Nanobody substitutions against a Maricaulaceae DUF4258 protein

The target was a DUF4258 domain-containing protein from Maricaulaceae, possibly one domain of a longer chain. Its site was a mixed surface of strands, loops and helical segments, with charged, aliphatic and aromatic side chains.

Target sequence: MKLRLTAHAAERIGARGISTDQIKAALTDPDWTTPDPEDPVLVRYYKAMPVPDGRVLRVVARRESGEHAIVTAFFDRGARRGRSE

Starting nanobody: EVQLVESGGGLVQTGDSLRLSCAASGSEFRYNVMAWFRQAPGKQRELVARVLPFDITNYADFAKVRFTISRDTAKQTVYLQMSSLRPEDTAVYYCAVKGYRGRYWGQGTQVTVSS

Computed backbone of the complex, before any changes:
């Protein structure tokens, strides 16, 4: 899987402690996805990260020239964590 | 509210092909993660294939060669094309969609492959 990030996006994502492997996991096996409310070519990918605390990673990306262009990624405190009851 | 209705199951013979359909309602179909699962008698439900945003597909190892998942956004339908069917493919096949509160399931369609 090929990813594209600007240097600025990569720096911000890295500062949040988010690895490329975590981004790839969310893109290939998300827990759920939604369209971006402001830009329909973007998709939000959500994945609960099991260790250490089950926080939900949001990756925002579009598809471009056979690769994912990563706009941003961060842990979303308002999103679902773990399995629903 | 999301509703899923599977169809296309039936009794077929070893070597036959079969196309399953899953009609979805009440969702923005093209961005959803949709999947086919199956459950054979006495076994746990297992993933067969999924379709991700931008129509990227992902398959279980046993399905990679013989099965193809696809979706038709205009019809809000996901398909599973199964070929070279074997008796071990006998199972109830379920359509699923991932949502915010978990996975939603259809009622399933029975596929039976005789020798």
């Amino acid at each position: 899987m090929k990813l594209r990030l600007t240097a600025h996006a990569a720096e911000r994502i890295g500062a949040r402690g988010i690895s490329t492997d975590q981004i790839k996991a969310a893109l290939t096996d998300p827990d759920w996805t939604t369209p971006d409310p402001e830009d329909p070519v973007l998709v939000r990918y959500y994945k609960a990260m099991p260790v250490p605390d089950g926080r939900v990673l949001r990756v925002v990306a579009r598809r471009e020239s056979g690769e994912h262009a990563i706009v941003t990624a961060f842990f979303d405190r308002g999103a679902r964590r773990g399995r629903s009851e | 509210e999301v509703q899923l209705v599977e169809s296309g199951g039936g009794l077929v013979q070893t070597g036959d092909s079969l196309r399953l359909s899953c009609a979805a309602s009440g969702s923005e179909f093209r961005y959803n993660v949709m999947a086919w699962f199956r459950q054979a008698p006495g076994k746990q439900r297992e993933l067969v294939a999924r379709v991700l945003p931008f129509d990227i597909t992902n398959y279980a190892d046993f399905a990679k060669v013989r099965f193809t998942i696809s979706r038709d956004t205009a019809k809000q339908t996901v398909y599973l094309q199964m070929s070279s069917l074997r008796p071990e493919d006998t199972a109830v096949y379920y359509c699923a969609v991932k949502g915010y509160r978990g996975r939603y399931w259809g009622q399933g369609t029975q596929v039976t492959v005789s020798s």

Numbering ran sequentially along each chain, with no antibody scheme. All structures and effects came from computational prediction, and none was measured. Each design was built on the best so far, called the reference, and compared with it.

The first design made I56F in the binder's CDR2, where Ile56 lay against target Arg63. The bottom line was improved predicted binding, and this became the reference. Phe56 kept Arg63 and reached target Gly66, Glu67 and His68, probably because a flat ring covers more surface. Binder Phe54 also gained a backbone hydrogen bond to Arg63, and binder Asn58 bonded to the backbone of target Thr28.

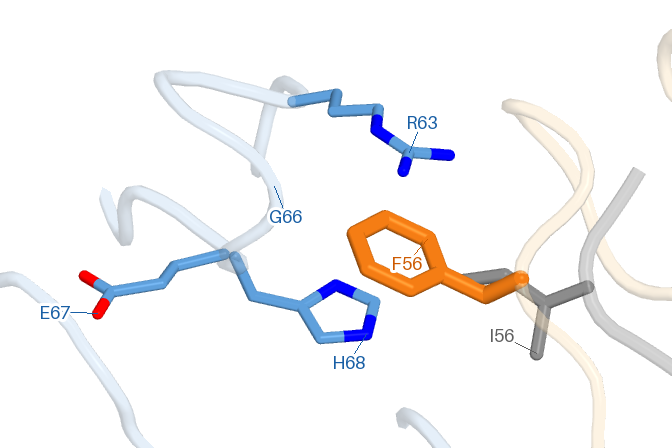
I56F beside target Arg63, Gly66, Glu67 and His68, with the old side chain gray, the new one orange and target residues blue. The close-ups each come from a single predicted structure, whose polar contacts are dashed; the text follows the consensus of the predictions, so the two can differ.

D55M replaced a CDR2 aspartate that only grazed target Arg63. The consequence was greatly weakened predicted binding. No reliable binding arrangement emerged. So faint a contact hardly explained this, though Asp55 may have supported the loop's shape or offset the arginine's charge.

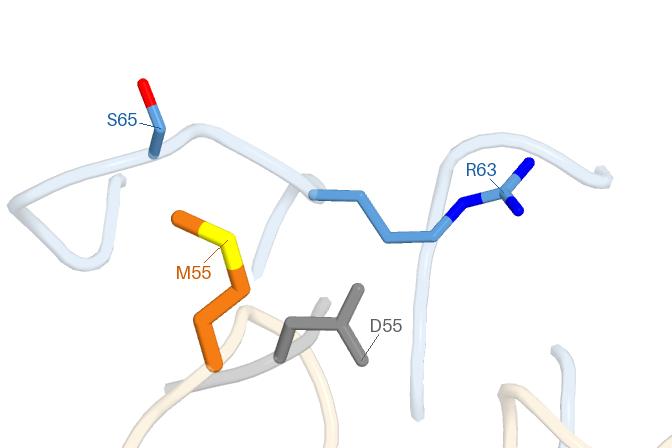
D55M with target Arg63 and Ser65.

Y100R changed a CDR3 tyrosine that rested on target Trp32, Arg81 and Gly82 and hydrogen-bonded to the backbones of Arg80 and Gly82. Introduced into the reference, it produced a predicted gain in binding and was kept. Arg100 retained only the Trp32 contact and the Arg80 bond, so added contacts were not the explanation. A long, positive side chain may suit the electron-rich tryptophan ring.

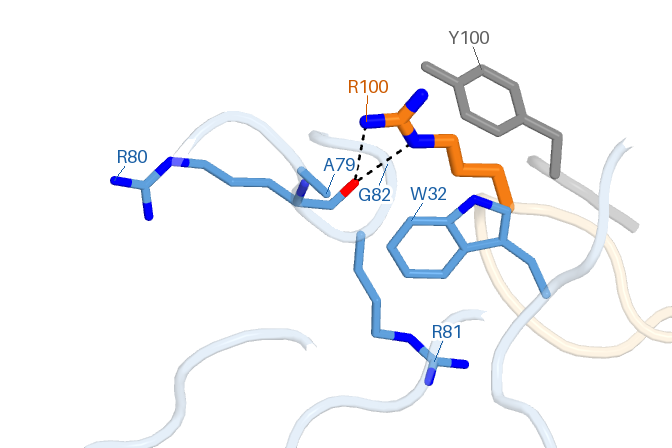
Y100R with target Trp32 and Ala79 through Gly82.

P53K altered the CDR2 proline seated against target Thr33, Val43 and Tyr45. The predicted outcome, relative to the reference, was a large loss. The complex could not be modelled with confidence. Lysine likely removed useful loop rigidity while bringing charge to a largely nonpolar patch.

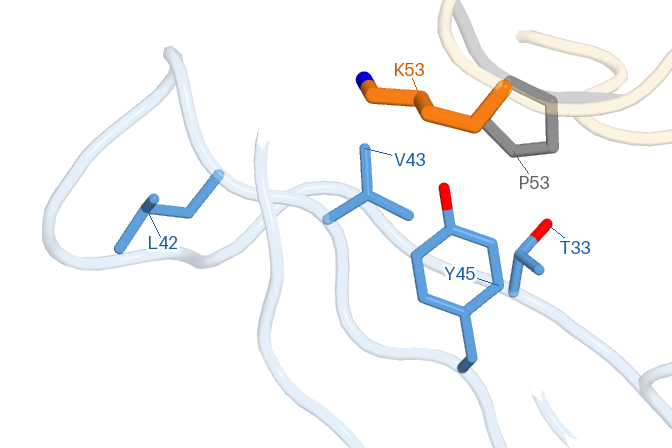
P53K overlaid on the earlier pose, with target Thr33, Leu42, Val43 and Tyr45.

R50Y and F56W came together in CDR2, where Arg50 formed a salt bridge with target Asp29 and Phe56 covered target Arg63 and Gly66 through His68. The bottom line was far poorer predicted binding. Tyr50 scarcely reached Asp29, Trp56 lost Arg63, and binder Val33 left target Pro30. The missing salt bridge was a plausible cause, but this design could not separate the substitutions.

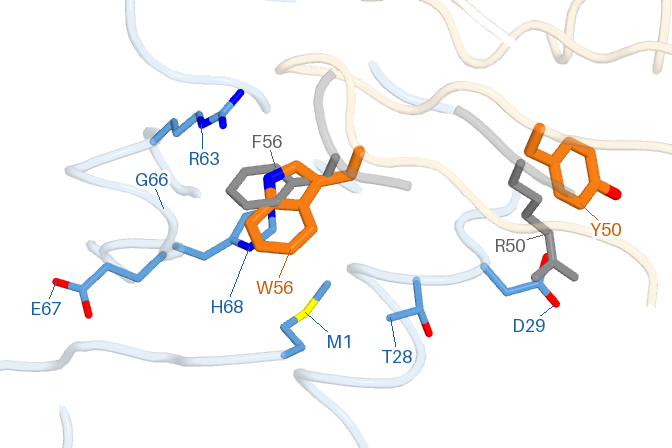
R50Y and F56W with target Thr28, Asp29, Arg63 and Gly66 through His68.

R100T shortened the CDR3 residue that lay on target Trp32 and bonded to the Arg80 backbone. Predicted binding weakened sharply as a consequence. Thr100 still met Trp32 but traded the Arg80 bond for a backbone bond with target Gly82. Binder Leu52 and Lys98 also lost their packing on target Pro30 and Asp31, respectively. A short, neutral side chain apparently anchored this loop less well.

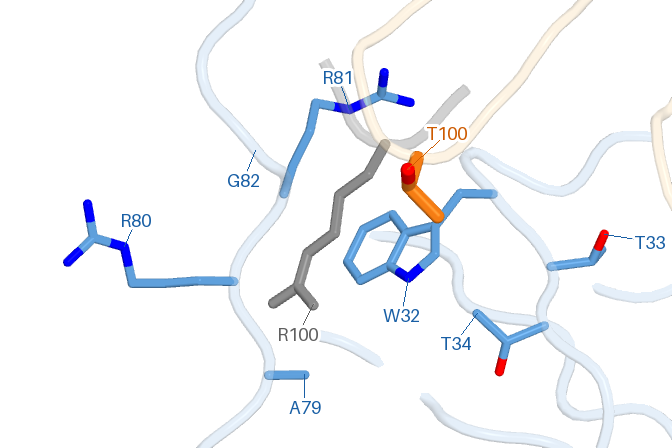
R100T with target Trp32 and Ala79 through Gly82.

N58D changed the CDR2 asparagine bonded to the backbone of target Thr28. In the reference, it produced a large predicted loss in binding. Asp58 held no lasting contact, and binder Leu52 slipped off target Pro30. Aspartate cannot donate a hydrogen bond as an amide does, and its charge may have been unwelcome near target Asp29.

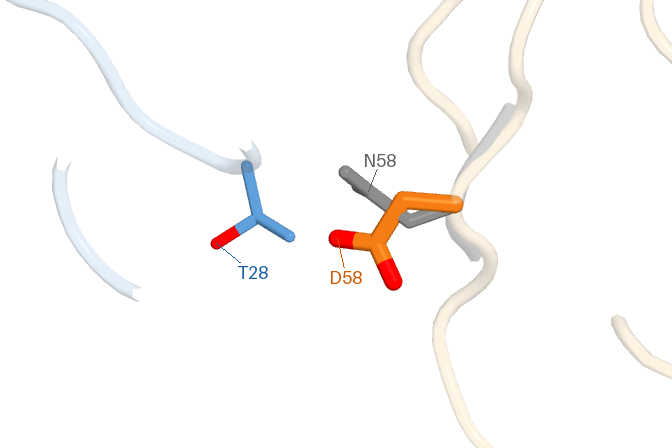
N58D with target Thr28.

R100K exchanged the CDR3 arginine touching target Trp32 and the Arg80 backbone for another positive residue. The predicted binding outcome was a wash, so Arg100 stayed. Lys100 met Trp32 and made a backbone bond with target Gly82, just as threonine had. Their different outcomes suggested that length and charge mattered more than the Arg80 bond.

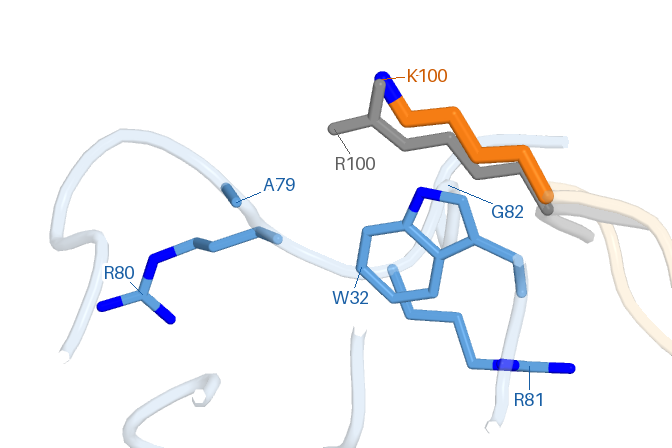
R100K with target Trp32 and Ala79 through Gly82.

F56Y added a hydroxyl to the CDR2 ring lying on target Arg63, Gly66, Glu67 and His68. The bottom line was much poorer predicted binding. Tyr56 kept most of that packing but met Glu67 through a hydrogen bond to its backbone instead. The contacts did not account for so large a drop, though the hydroxyl may have been costly to bury.

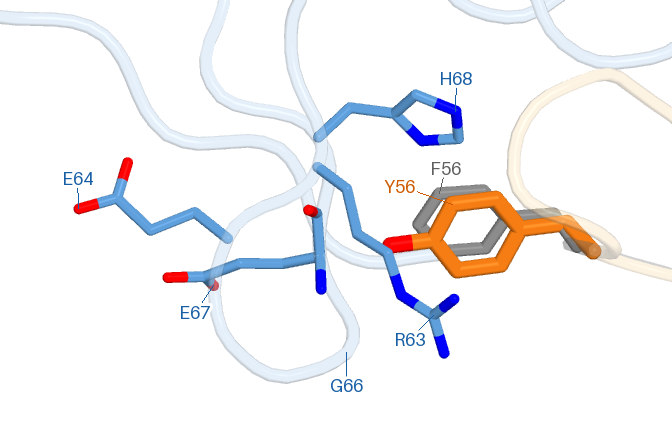
F56Y with target Arg63, Glu64 and Gly66 through His68.

G99K put a side chain on a CDR3 glycine that just brushed target Asp31 and Trp32. The consequence was stronger predicted binding, and the reference took on Lys99. The contacts remained marginal and offered no explanation. Reduced loop flexibility or longer-range attraction to target aspartates were possibilities.

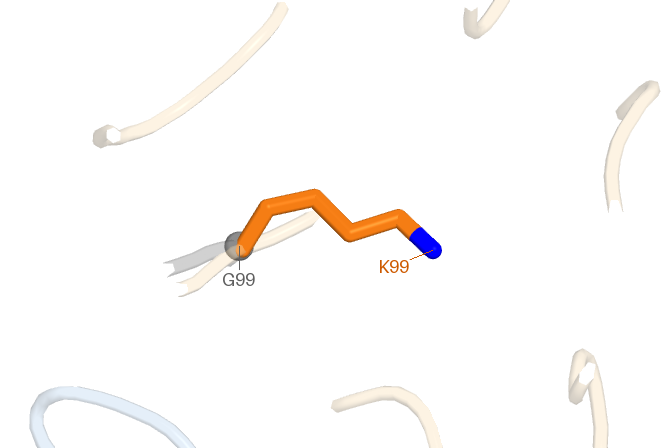
G99K, with no target residue close enough to be drawn.

N32Q and K98N were made together. Binder Asn32 in CDR1 had no consistent contact, while Lys98 in CDR3 formed a salt bridge with target Asp29 and bonded to the Pro30 backbone. Introduced into the reference, the pair produced a predicted gain, and both were carried forward. Gln32 grazed target Thr33, Asn98 kept the Pro30 bond without the salt bridge, and binder Arg100 gained a bond to the backbone of target Gly78. CDR3 may have settled more favorably, but neither substitution could be credited alone.

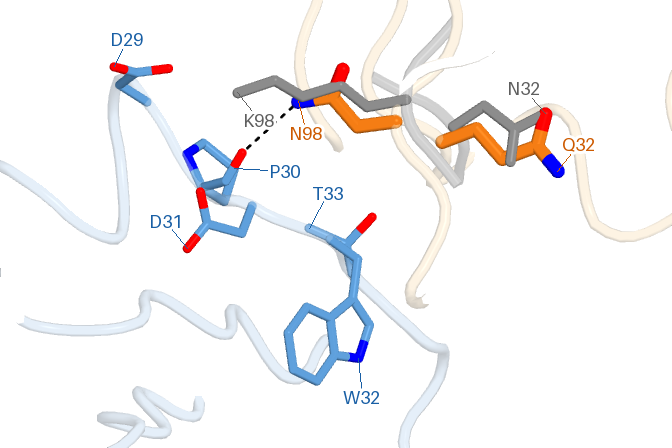
N32Q and K98N with target Asp29 through Thr33.

L52E replaced the CDR2 leucine resting on target Thr28 and Pro30. Against the reference, the predicted outcome was a heavy loss. No trustworthy pose was found. Glutamate presumably spoiled a nonpolar contact and placed negative charge beside target Asp29.

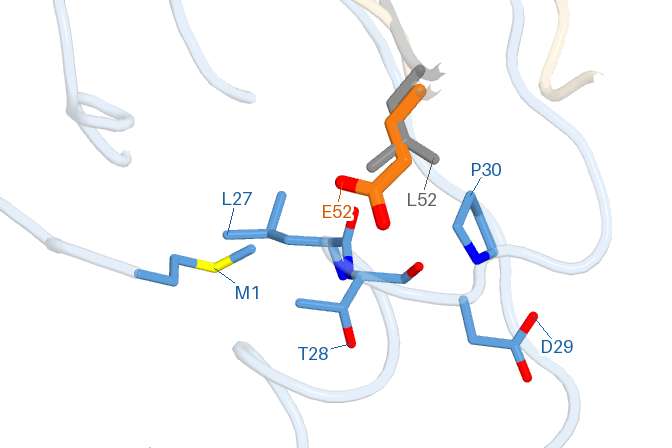
L52E overlooking target Met1 and Leu27 through Pro30.

F54W was paired with N98S. In CDR2, Phe54 touched target Val41, Val43, Arg62 and Arg63, with a backbone bond to Arg63, while Asn98 in CDR3 bonded to the target's Pro30 backbone. The bottom line was poorer predicted binding. Trp54 kept only its packing on Val43 and Arg63, and Ser98 lost the Pro30 bond, though binder Arg50 gained one to the backbone of target Thr28. Either an oversized ring or a serine too short to reach could have been responsible.

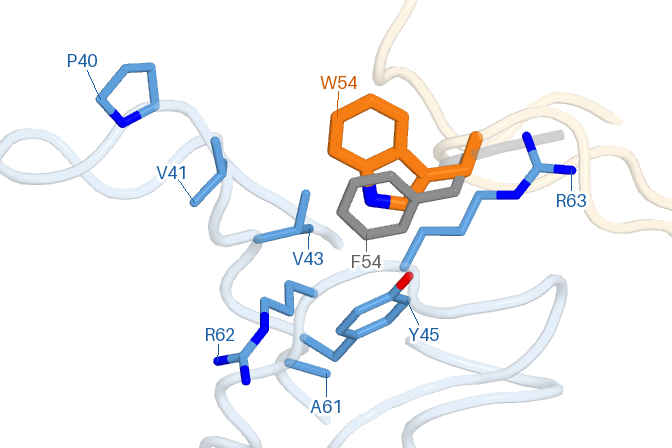
F54W with target Val41, Val43, Arg62 and Arg63.

R50H and N98Y changed the CDR2 partner of target Asp29 and the CDR3 residue bonded to the target's Pro30 backbone. The consequence was severely weakened predicted binding. The complex had no dependable geometry. Histidine is shorter than arginine and mostly neutral, and tyrosine may have crowded the Pro30 region, but their effects were inseparable.

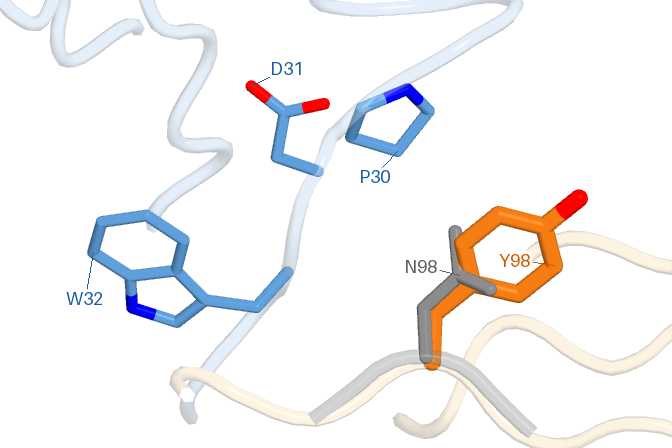
N98Y overlaid on the earlier pose, with target Pro30, Asp31 and Trp32.

R50Y was then made alone, replacing the CDR2 arginine paired with target Asp29. Introduced into the reference, it produced a steep predicted loss in binding. The nanobody could not be placed with confidence. This supported the inference that the salt bridge from position 50 was central, and left the earlier F56W unjudged.

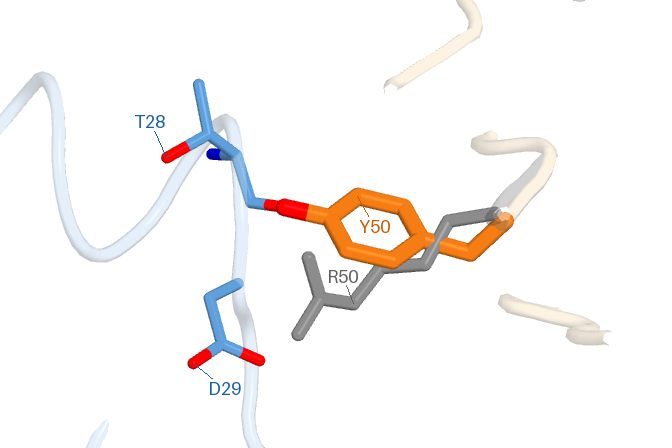
R50Y overlaid on the earlier pose, with target Thr28 and Asp29.

Y31K came with F54E. In CDR1, Tyr31 lay on target Pro35 and Val43 and made a backbone bond to Thr33, while Phe54 in CDR2 covered target Val41, Val43, Arg62 and Arg63. The predicted binding outcome was a large loss against the reference. Lys31 left Val43 but bonded to the backbone of target Pro40, and Glu54 lost Val41 and Arg62. Both kept their backbone bonds, so reduced nonpolar packing was the likelier cause, with each substitution's share unknown.

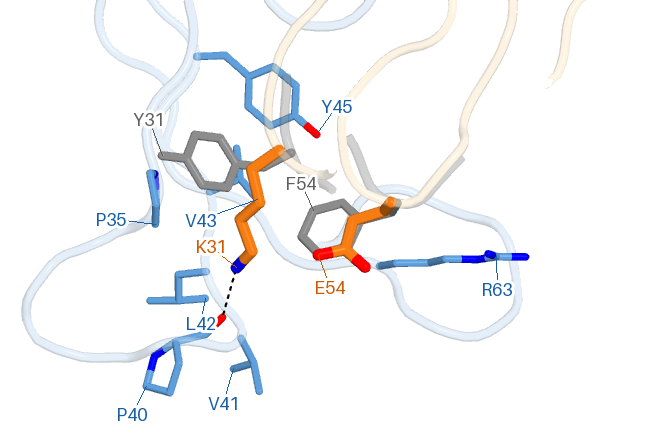
Y31K and F54E with target Pro35, Pro40, Val41, Val43 and Arg63.

The best design overall carried N32Q, I56F, K98N, G99K and Y100R. It was predicted to bind far better than the starting nanobody, with a confidently modelled interface.

Final nanobody: EVQLVESGGGLVQTGDSLRLSCAASGSEFRYQVMAWFRQAPGKQRELVARVLPFDFTNYADFAKVRFTISRDTAKQTVYLQMSSLRPEDTAVYYCAVNKRRGRYWGQGTQVTVSS

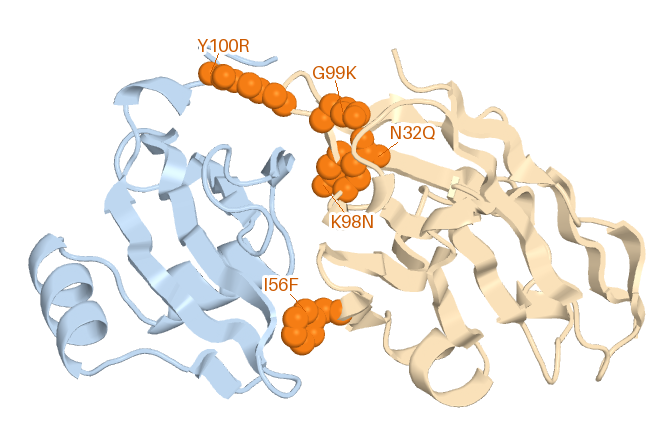
The final complex, with the target pale blue, the binder pale orange and side chains that differ from the start as orange spheres.

The predictions favored an interface carried mainly by the binder's CDR2: Arg50 paired with target Asp29, nonpolar Leu52 on Thr28 and Pro30, compact Pro53 against Thr33, Val43 and Tyr45, Phe56 across Arg63 to His68, and the Asn58 amide at the Thr28 backbone. They also supported keeping binder Asp55 and, on evidence from paired substitutions only, aromatic Tyr31 and Phe54 near target Val43. In CDR3 they favored arginine or lysine at 100 against target Trp32 and lysine over glycine at 99, while Asn98, adopted together with Gln32, could hold the Pro30 backbone without a salt bridge. They disfavored losing Arg50, adding charge at binder positions 52, 53 or 58, methionine at 55, a hydroxyl on the ring at 56, and a short, neutral residue at 100.